Designing a nanobody against a Nocardiopsis cupin

The target is a quercetin dioxygenase-like cupin family protein from Nocardiopsis.

Target sequence: MADFATTDARVEFDHGHTEAVHLGGQFLNRMTLEPGWRWSEHMGAEAGTDLCMRTHTCLGMEGTLAFRTADGEEQRVGPGQVAFIPPGHDAWVEGDEPAVIVEWSMDR

Starting nanobody, numbered sequentially along the chain: QVQLQESGGGLVQAGGSLRLSCAASGSGSVVLLMGWYRQAPGKQRELVAHSLRKGETDYADSVKGRFTISRDNAKNTVYLQMNSLKPEDTAVYYCNANFLLRDGGNEDYWGQGTQVTVSS

In silico complex, binder last:
């Protein structure tokens, strides 16, 4: 069992933070993103790209995360929704509440 | 930029001991998983041991009871104490680390390797 509330694996960034746990051969990350957060504004400079080139499989916990994929499609992830987000996307928090999402990936 | 530097390899007689260390350097990130892999000539790289930040460890069956992994999170350094060494432990040993990056993603990094040679 693991708990995001007790992990010491945490990174801070402008308009949010990520907490990480490892369980059953998987990394699970909980991202808390404040209103006004946008990947291209707040993350792109450090990543060195205009758009996020990572693949995400995620579950919405709170608030709404919007994203636009390379084909120009826009979608939203809210509480209880699960999404696959391919590389070449931008993303932003919609509304006045933080977006909280959990994403997972296999290690090794 | 992230770097992993291994040290502590060398030549040792069967039954002897070695201690490997690996220091991770880099800015703004958290090291989640650190561990050791090894590769003998003509074989695939295999897991030896890995350790999570909270002290959970996992070992290959072939090294259980002989090798001990430990970490110093303050120094981002992982150690492998290798006891009761056998000729079949001969390999290049690679440090591996997974980072939680400032963009919220996970990324694996590898060291350049350190040779361990166990003579009979």
């Amino acid at each position: 069992m693991a708990d995001f509330a007790t992990t010491d694996a945490r990174v801070e960034f402008d308009h949010g933070h990520t907490e990480a746990v490892h369980l059953g051969g998987q990394f699970l990350n909980r991202m808390t993103l404040e209103p006004g957060w946008r990947w291209s504004e707040h993350m792109g400079a450090e990543a060195g790209t205009d758009l996020c080139m990572r693949t995400h499989t995620c579950l919405g916990m709170e608030g709404t995360l919007a994203f636009r994929t390379a084909d120009g499609e826009e979608q939203r992830v809210g509480p209880g929704q699960v999404a696959f987000i391919p590389p070449g996307h931008d993303a932003w928090v919609e509304g006045d509440e933080p977006a909280v999402i959990v994403e997972w990936s296999m290690d090794r | 930029q992230v770097q992993l530097q291994e040290s502590g390899g060398g030549l040792v007689q069967a039954g002897g001991s070695l201690r490997l260390s690996c220091a991770a350097s880099g800015s703004g990130s958290v090291v989640l998983l650190m561990g050791w892999y090894r590769q003998a000539p003509g074989k695939q790289r295999e897991l030896v041991a890995h350790s999570l930040r909270k002290g959970e460890t996992d070992y290959a069956d072939s090294v259980k009871g002989r090798f001990t992994i430990s970490r110093d999170n303050a120094k981002n350094t992982v150690y492998l104490q290798m006891n009761s060494l056998k000729p079949e432990d001969t390999a290049v040993y690679y440090c591996n680390a997974n980072f939680l990056l400032r963009d919220g993603g996970n990324e694996d990094y590898w060291g350049q390797g350190t040779q361990v040679t166990v003579s009979s």

All structures and binding effects here are computed predictions, and experiments might show something different.

1. Problem: Binder L32 in CDR1 rests on target A20 and F27, and binder L52 in CDR2 on target H22. How would binding shift with L32Y and L52F? Solution: It is predicted to weaken greatly, so the starting design remains the current lead. The variant cannot be placed reliably on the target. The larger rings may not fit, but neither mutation can be singled out.

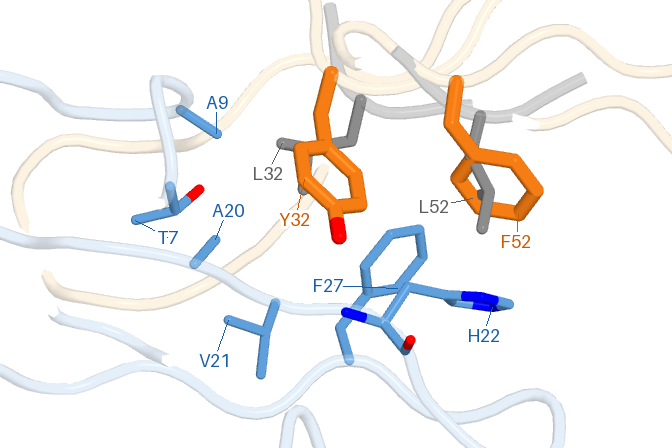
L32Y and L52F near target A20, H22 and F27, with old side chains gray, new ones orange and target residues blue. Throughout, dashed lines are the polar contacts of just the one model drawn; some don't hold up in repeat predictions, and the text doesn't count them.

2. Problem: In CDR3, binder L100 lies against target V11, T18 and A20, while binder L101 grazes target V11 and R54. With L100G and L101M, is binding tightened or loosened? Solution: Much loosened, by the look of the prediction. No dependable bound arrangement emerges. Removing the hydrophobic side chain at 100 is a plausible cause, though the methionine may contribute.

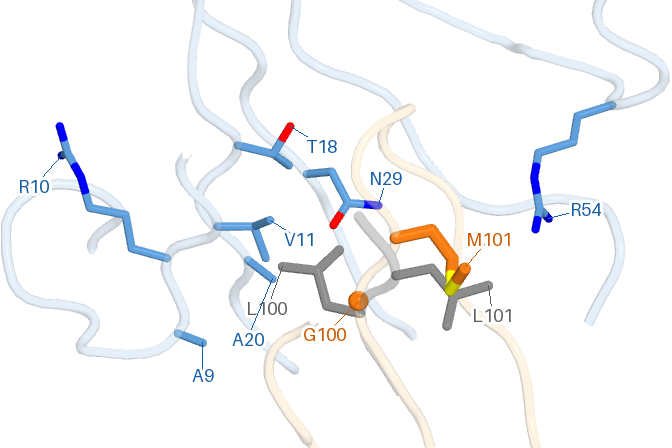
L100G and L101M near target V11, T18, A20 and R54.

3. Problem: Binder K54 in CDR2 hydrogen-bonds to the backbone of target T6. Is the K54R variant predicted to improve on the current lead? Solution: No, it is roughly equal and is not kept. Arginine makes the same bond, suggesting that either long, positive side chain can serve as the donor.

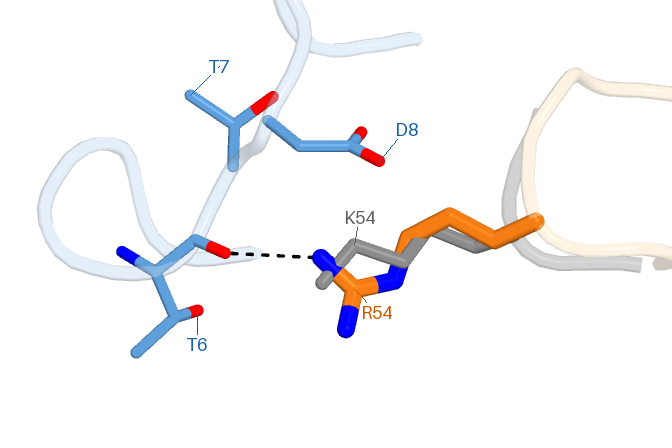
K54R near target T6, T7 and D8.

4. Problem: Binder N106 in CDR3 touches target F27 and hydrogen-bonds to target N29 and, through its backbone, target R54. Does N106E make the association less stable? Solution: Yes, predicted stability falls. Glutamate keeps the contacts with target F27 and N29 and adds a hydrogen bond to target S105, but the backbone bond disappears. That loss, or the cost of partly burying a charge, may outweigh the gain.

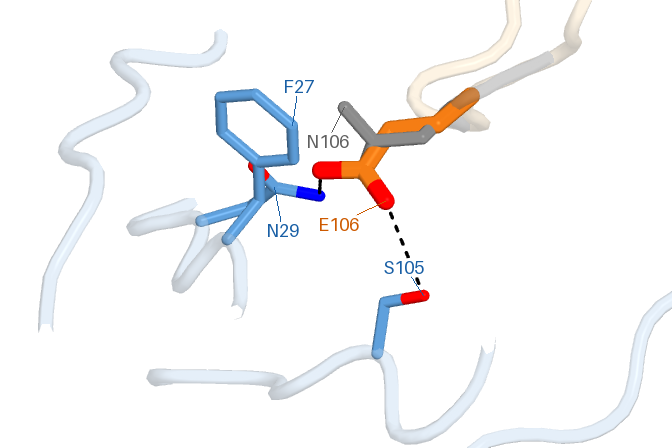
N106E near target F27, N29 and S105.

5. Problem: Binder L33 in CDR1 sits against target F27, and binder L101 skims target V11 and R54. Do L33I and L101F impair binding? Solution: Yes, predicted binding is impaired. Isoleucine reaches target H22 as well as F27, phenylalanine stays peripheral, and binder R102 gains contacts. These additions do not explain the decline.

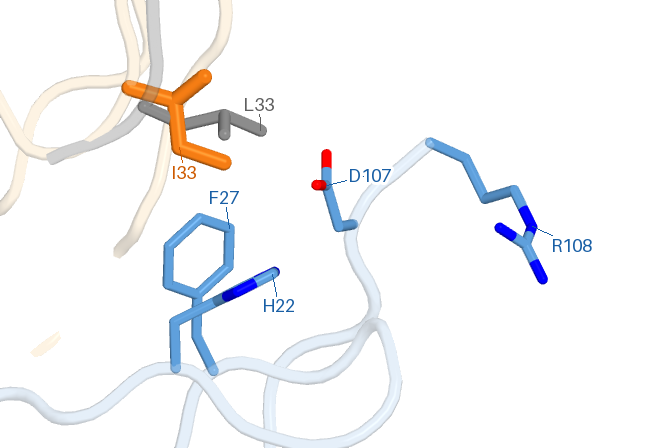
L33I near target H22, F27 and D107.

6. Problem: Binder N98 in CDR3 touches target F27. How would binding shift if the binder took on N98W? Solution: It is predicted to strengthen, and this variant becomes the current lead. Tryptophan lies against target F27 and D107 and hydrogen-bonds to the latter's backbone, while binder L33 also reaches target D107. The indole probably suits this spot by offering both a broad nonpolar face and an NH donor.

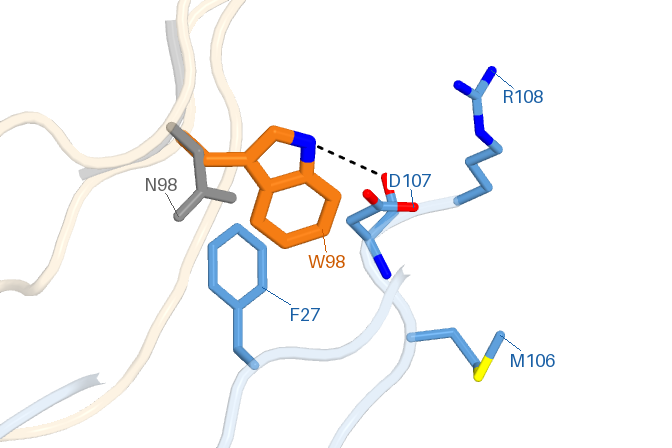
N98W near target F27, M106 and D107.

7. Problem: In CDR3, binder R102 lies against target E46 and forms a salt bridge with it, while binder E107 pairs with target R54. With R102H and E107W, is binding tightened or loosened? Solution: Sharply loosened, according to the prediction. Both rings make only glancing contact, and both salt bridges vanish, along with the backbone bond from binder N106 to target R54. Poorly accommodated rings or the combined losses could be responsible.

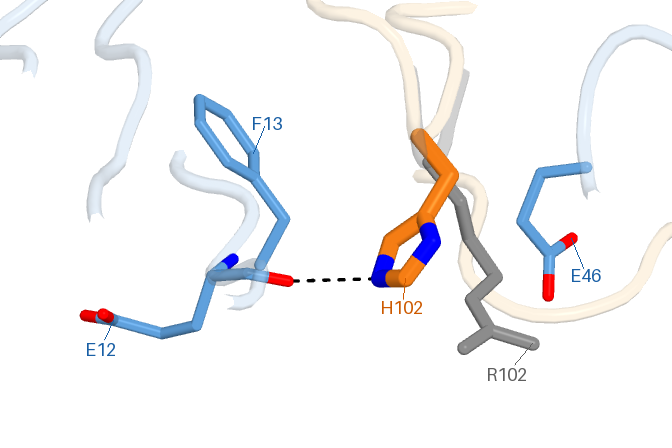
R102H near target E12, F13 and E46.

8. Problem: Binder L101 in CDR3 only brushes target V11 and R54. Is L101F alone predicted to improve on the current lead? Solution: No, it is a step backward. The ring gains no real contact, while binder L100 loses target R10 and binder N106 loses its backbone bond to target R54. Extra bulk may displace the loop, and could also have hurt variant 5.

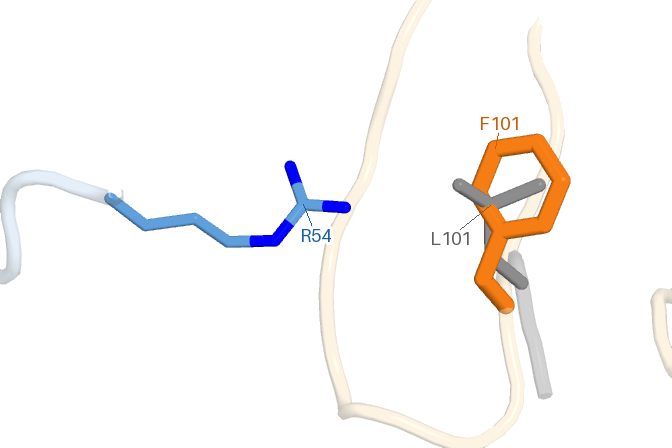
L101F near target R54.

9. Problem: In CDR3, binder G105 scarcely meets target N29 and R54, and binder E107 forms a salt bridge with that arginine. Do G105L and E107D make the association less stable? Solution: No, computed stability is about the same, and neither is kept. Leucine settles against target M31, R54 and H56, but the shorter aspartate loses the salt bridge. The effects may cancel, or both may be small.

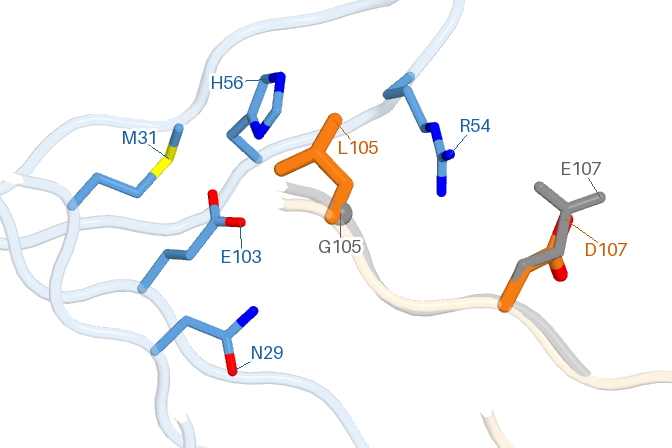
G105L and E107D near target M31, R54 and H56.

10. Problem: In the current lead, binder K54 just grazes target T6 and D8, as binder G105 does target N29 and R54. Do K54R and G105Y impair binding? Solution: No, they improve predicted binding, and both are carried forward. Tyrosine nestles against target M31, R54, H56 and E103, while the new arginine finds no lasting partner. Since K54R alone changes little in variant 3, the likelier cause is the ring filling space that glycine leaves empty, though G105Y is not tested alone.

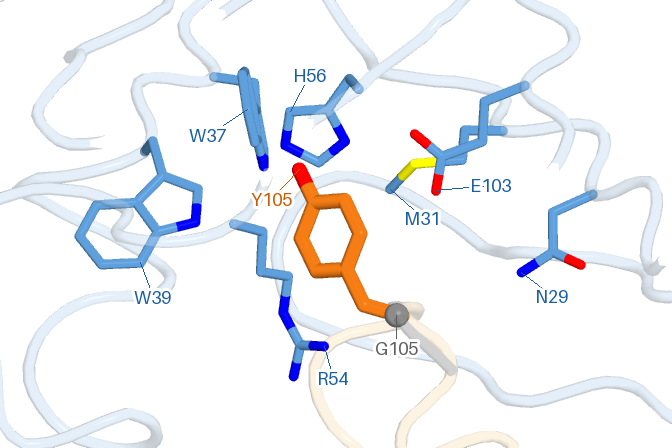
G105Y near target M31, R54, H56 and E103.

11. Problem: Binder L52 in CDR2 leans on target H22, and binder D103 in CDR3 forms a salt bridge with target R54. How would binding shift with L52D and D103I? Solution: It is predicted to strengthen greatly, making this the current lead. Aspartate keeps the contact with target H22 and adds a hydrogen bond, while isoleucine trades the salt bridge for packing against target E46. Binder R54 now hydrogen-bonds to the backbone of target H22, and binder Y105 to target W39. A polar partner for the histidine may help, as may removing negative charge near target E46, but their shares cannot be separated.

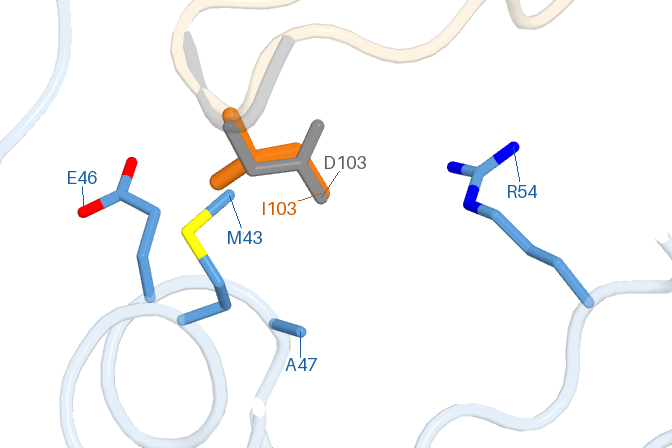
D103I near target M43, E46, A47 and R54.

12. Problem: Binder D58 in CDR2 forms a salt bridge with target R108. With D58E, is binding tightened or loosened? Solution: Seemingly neither, as modelled, so aspartate stays. Glutamate preserves the bridge but brings its charge near the negative target D107, so the extra reach apparently offers nothing.

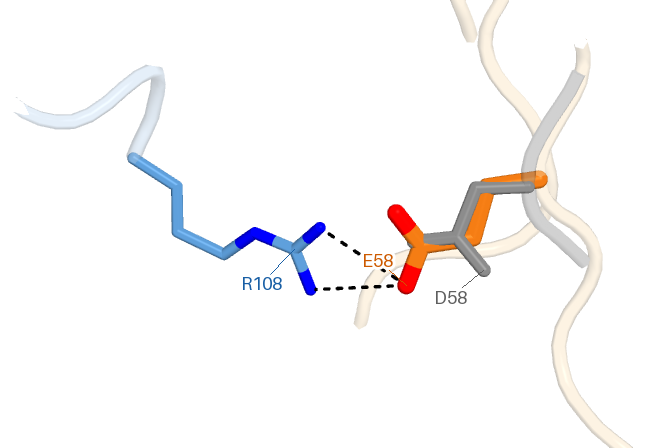
D58E near target R108.

13. Problem: Binder H50 in CDR2 lightly touches target D107 and R108, while binder W98 covers target F27 and D107 and bonds to the latter's backbone. Is the variant with H50Y and W98F predicted to be an improvement? Solution: No, a step backward. Tyrosine makes no consistent contact, and phenylalanine retains only target F27. Its smaller ring and missing NH donor may explain the decline, although H50Y could contribute.

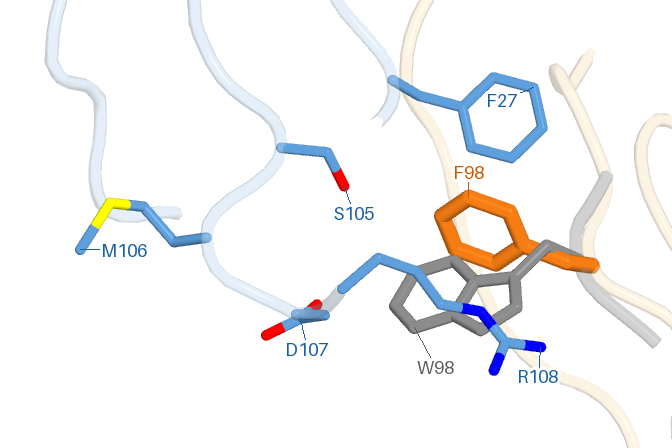
W98F near target F27, M106 and D107.

14. Problem: Binder R53 in CDR2 forms a salt bridge with target D8. Does R53S make the association less stable? Solution: No, predicted stability is about the same, and the current lead stands. Serine has no lasting contact, while binder L100 picks up target A9. The bridge may be worth little, as is common where water competes for charges.

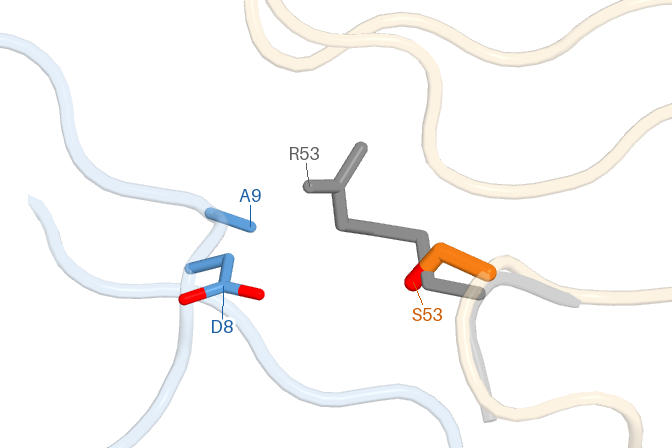
R53S near target D8 and A9.

15. Problem: Binder R102 in CDR3 pairs its charge with target E46. Does R102G impair binding? Solution: No, modelled binding is left intact, though the mutation is not adopted. Glycine merely skims target V11, E12 and F13, so this salt bridge also appears dispensable.

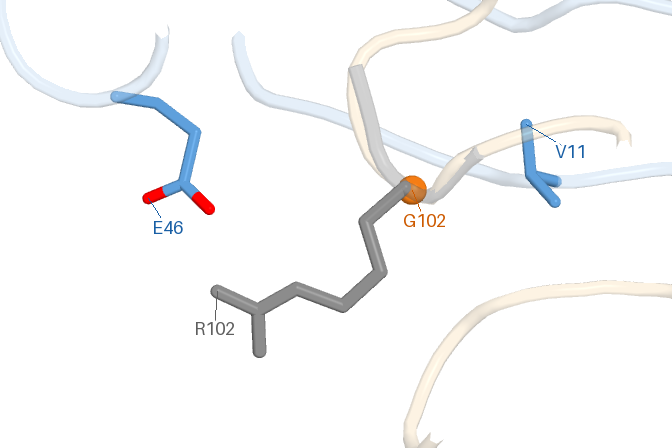
R102G near target V11 and E46.

16. Problem: Binder E107 in CDR3 forms a salt bridge with target R54. How would binding shift with E107A? Solution: It is not expected to shift, and glutamate stays. Alanine hardly reaches the arginine. Together with variant 15, this suggests that variant 7 suffers from its rings or from losing both bridges at once, although the current lead has since changed.

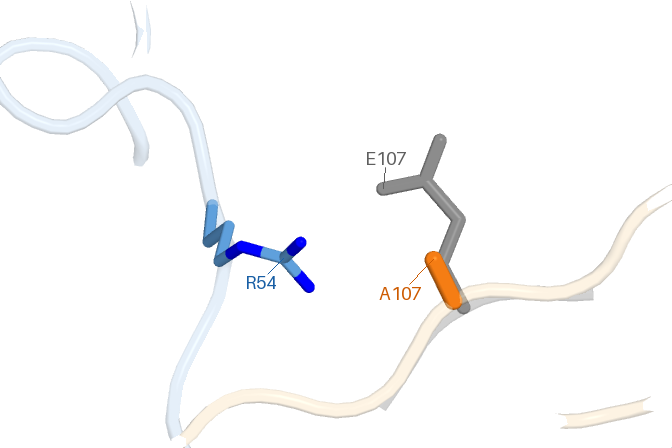
E107A near target R54.

17. Problem: In CDR3, binder W98 engages target F27 and D107, and binder N106 hydrogen-bonds to target N29 and R54. With W98D and N106D, is binding tightened or loosened? Solution: Greatly loosened, by the look of the prediction. Binder D106 keeps both bonds, but binder D98 retains only target F27, and binder L33 loses target H22 and D107. Replacing the indole with a negative charge near target D107 is a plausible cause, though the added charge at binder position 106 may also cost something.

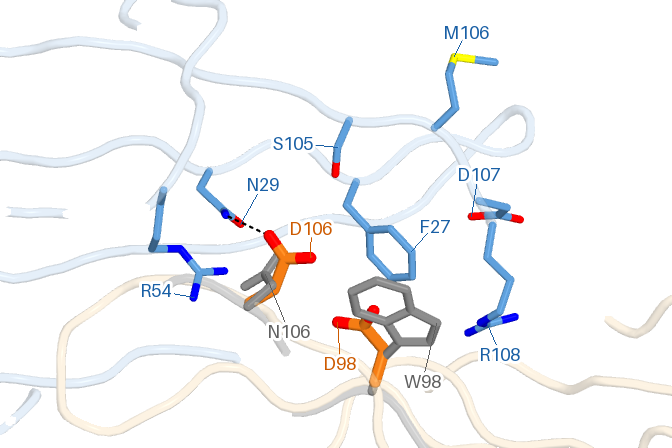
W98D and N106D near target F27, N29, R54 and D107.

18. Problem: Binder I103 in CDR3 rests against target E46. Is the I103F variant predicted to improve on the current lead? Solution: No, it is roughly equal, so isoleucine stays. Phenylalanine touches target M43 as well as E46, suggesting that this site accepts a larger hydrophobic group without rewarding it.

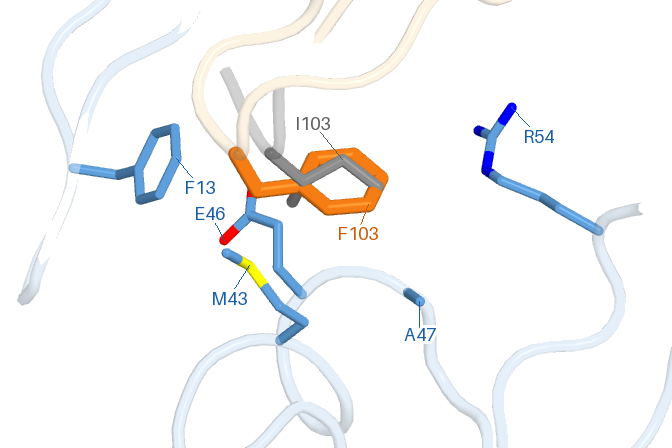
I103F near target F13, M43 and E46.

The best design is variant 11, which carries L52D, K54R, N98W, D103I and G105Y and is predicted to bind far better than the starting nanobody.

Final sequence: QVQLQESGGGLVQAGGSLRLSCAASGSGSVVLLMGWYRQAPGKQRELVAHSDRRGETDYADSVKGRFTISRDNAKNTVYLQMNSLKPEDTAVYYCNAWFLLRIGYNEDYWGQGTQVTVSS

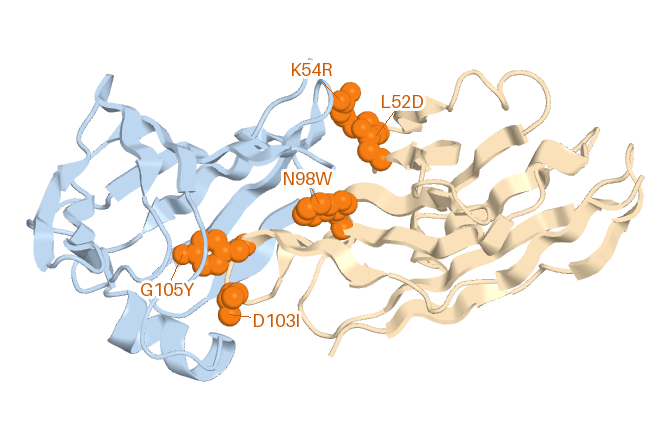
The whole final complex, with the target pale blue, the binder pale orange and the side chains that differ from the start as orange spheres.

What does this target want from a binder? The predictions favor aromatic CDR3 side chains that both pack and hydrogen-bond. The clearest case is binder W98 against target F27 and D107. Paired mutations also support binder Y105 among target M31, W39, R54 and H56, binder D52 as a polar partner for target H22, and a hydrophobic residue at binder position 103 beside target E46.

Around these, the predictions favor keeping binder L32 and L33 on target F27, binder L100 on target V11 and T18, and the neutral binder N106 bonded to target N29. The salt bridges from binder positions 53, 102 and 107 each appear dispensable when removed singly. The predictions disfavor phenylalanine at binder position 101 and glutamate at 106. On the evidence of paired mutations, they also argue against shrinking binder residue 98 or 100, and against placing rings at both 32 and 52 or at both 102 and 107.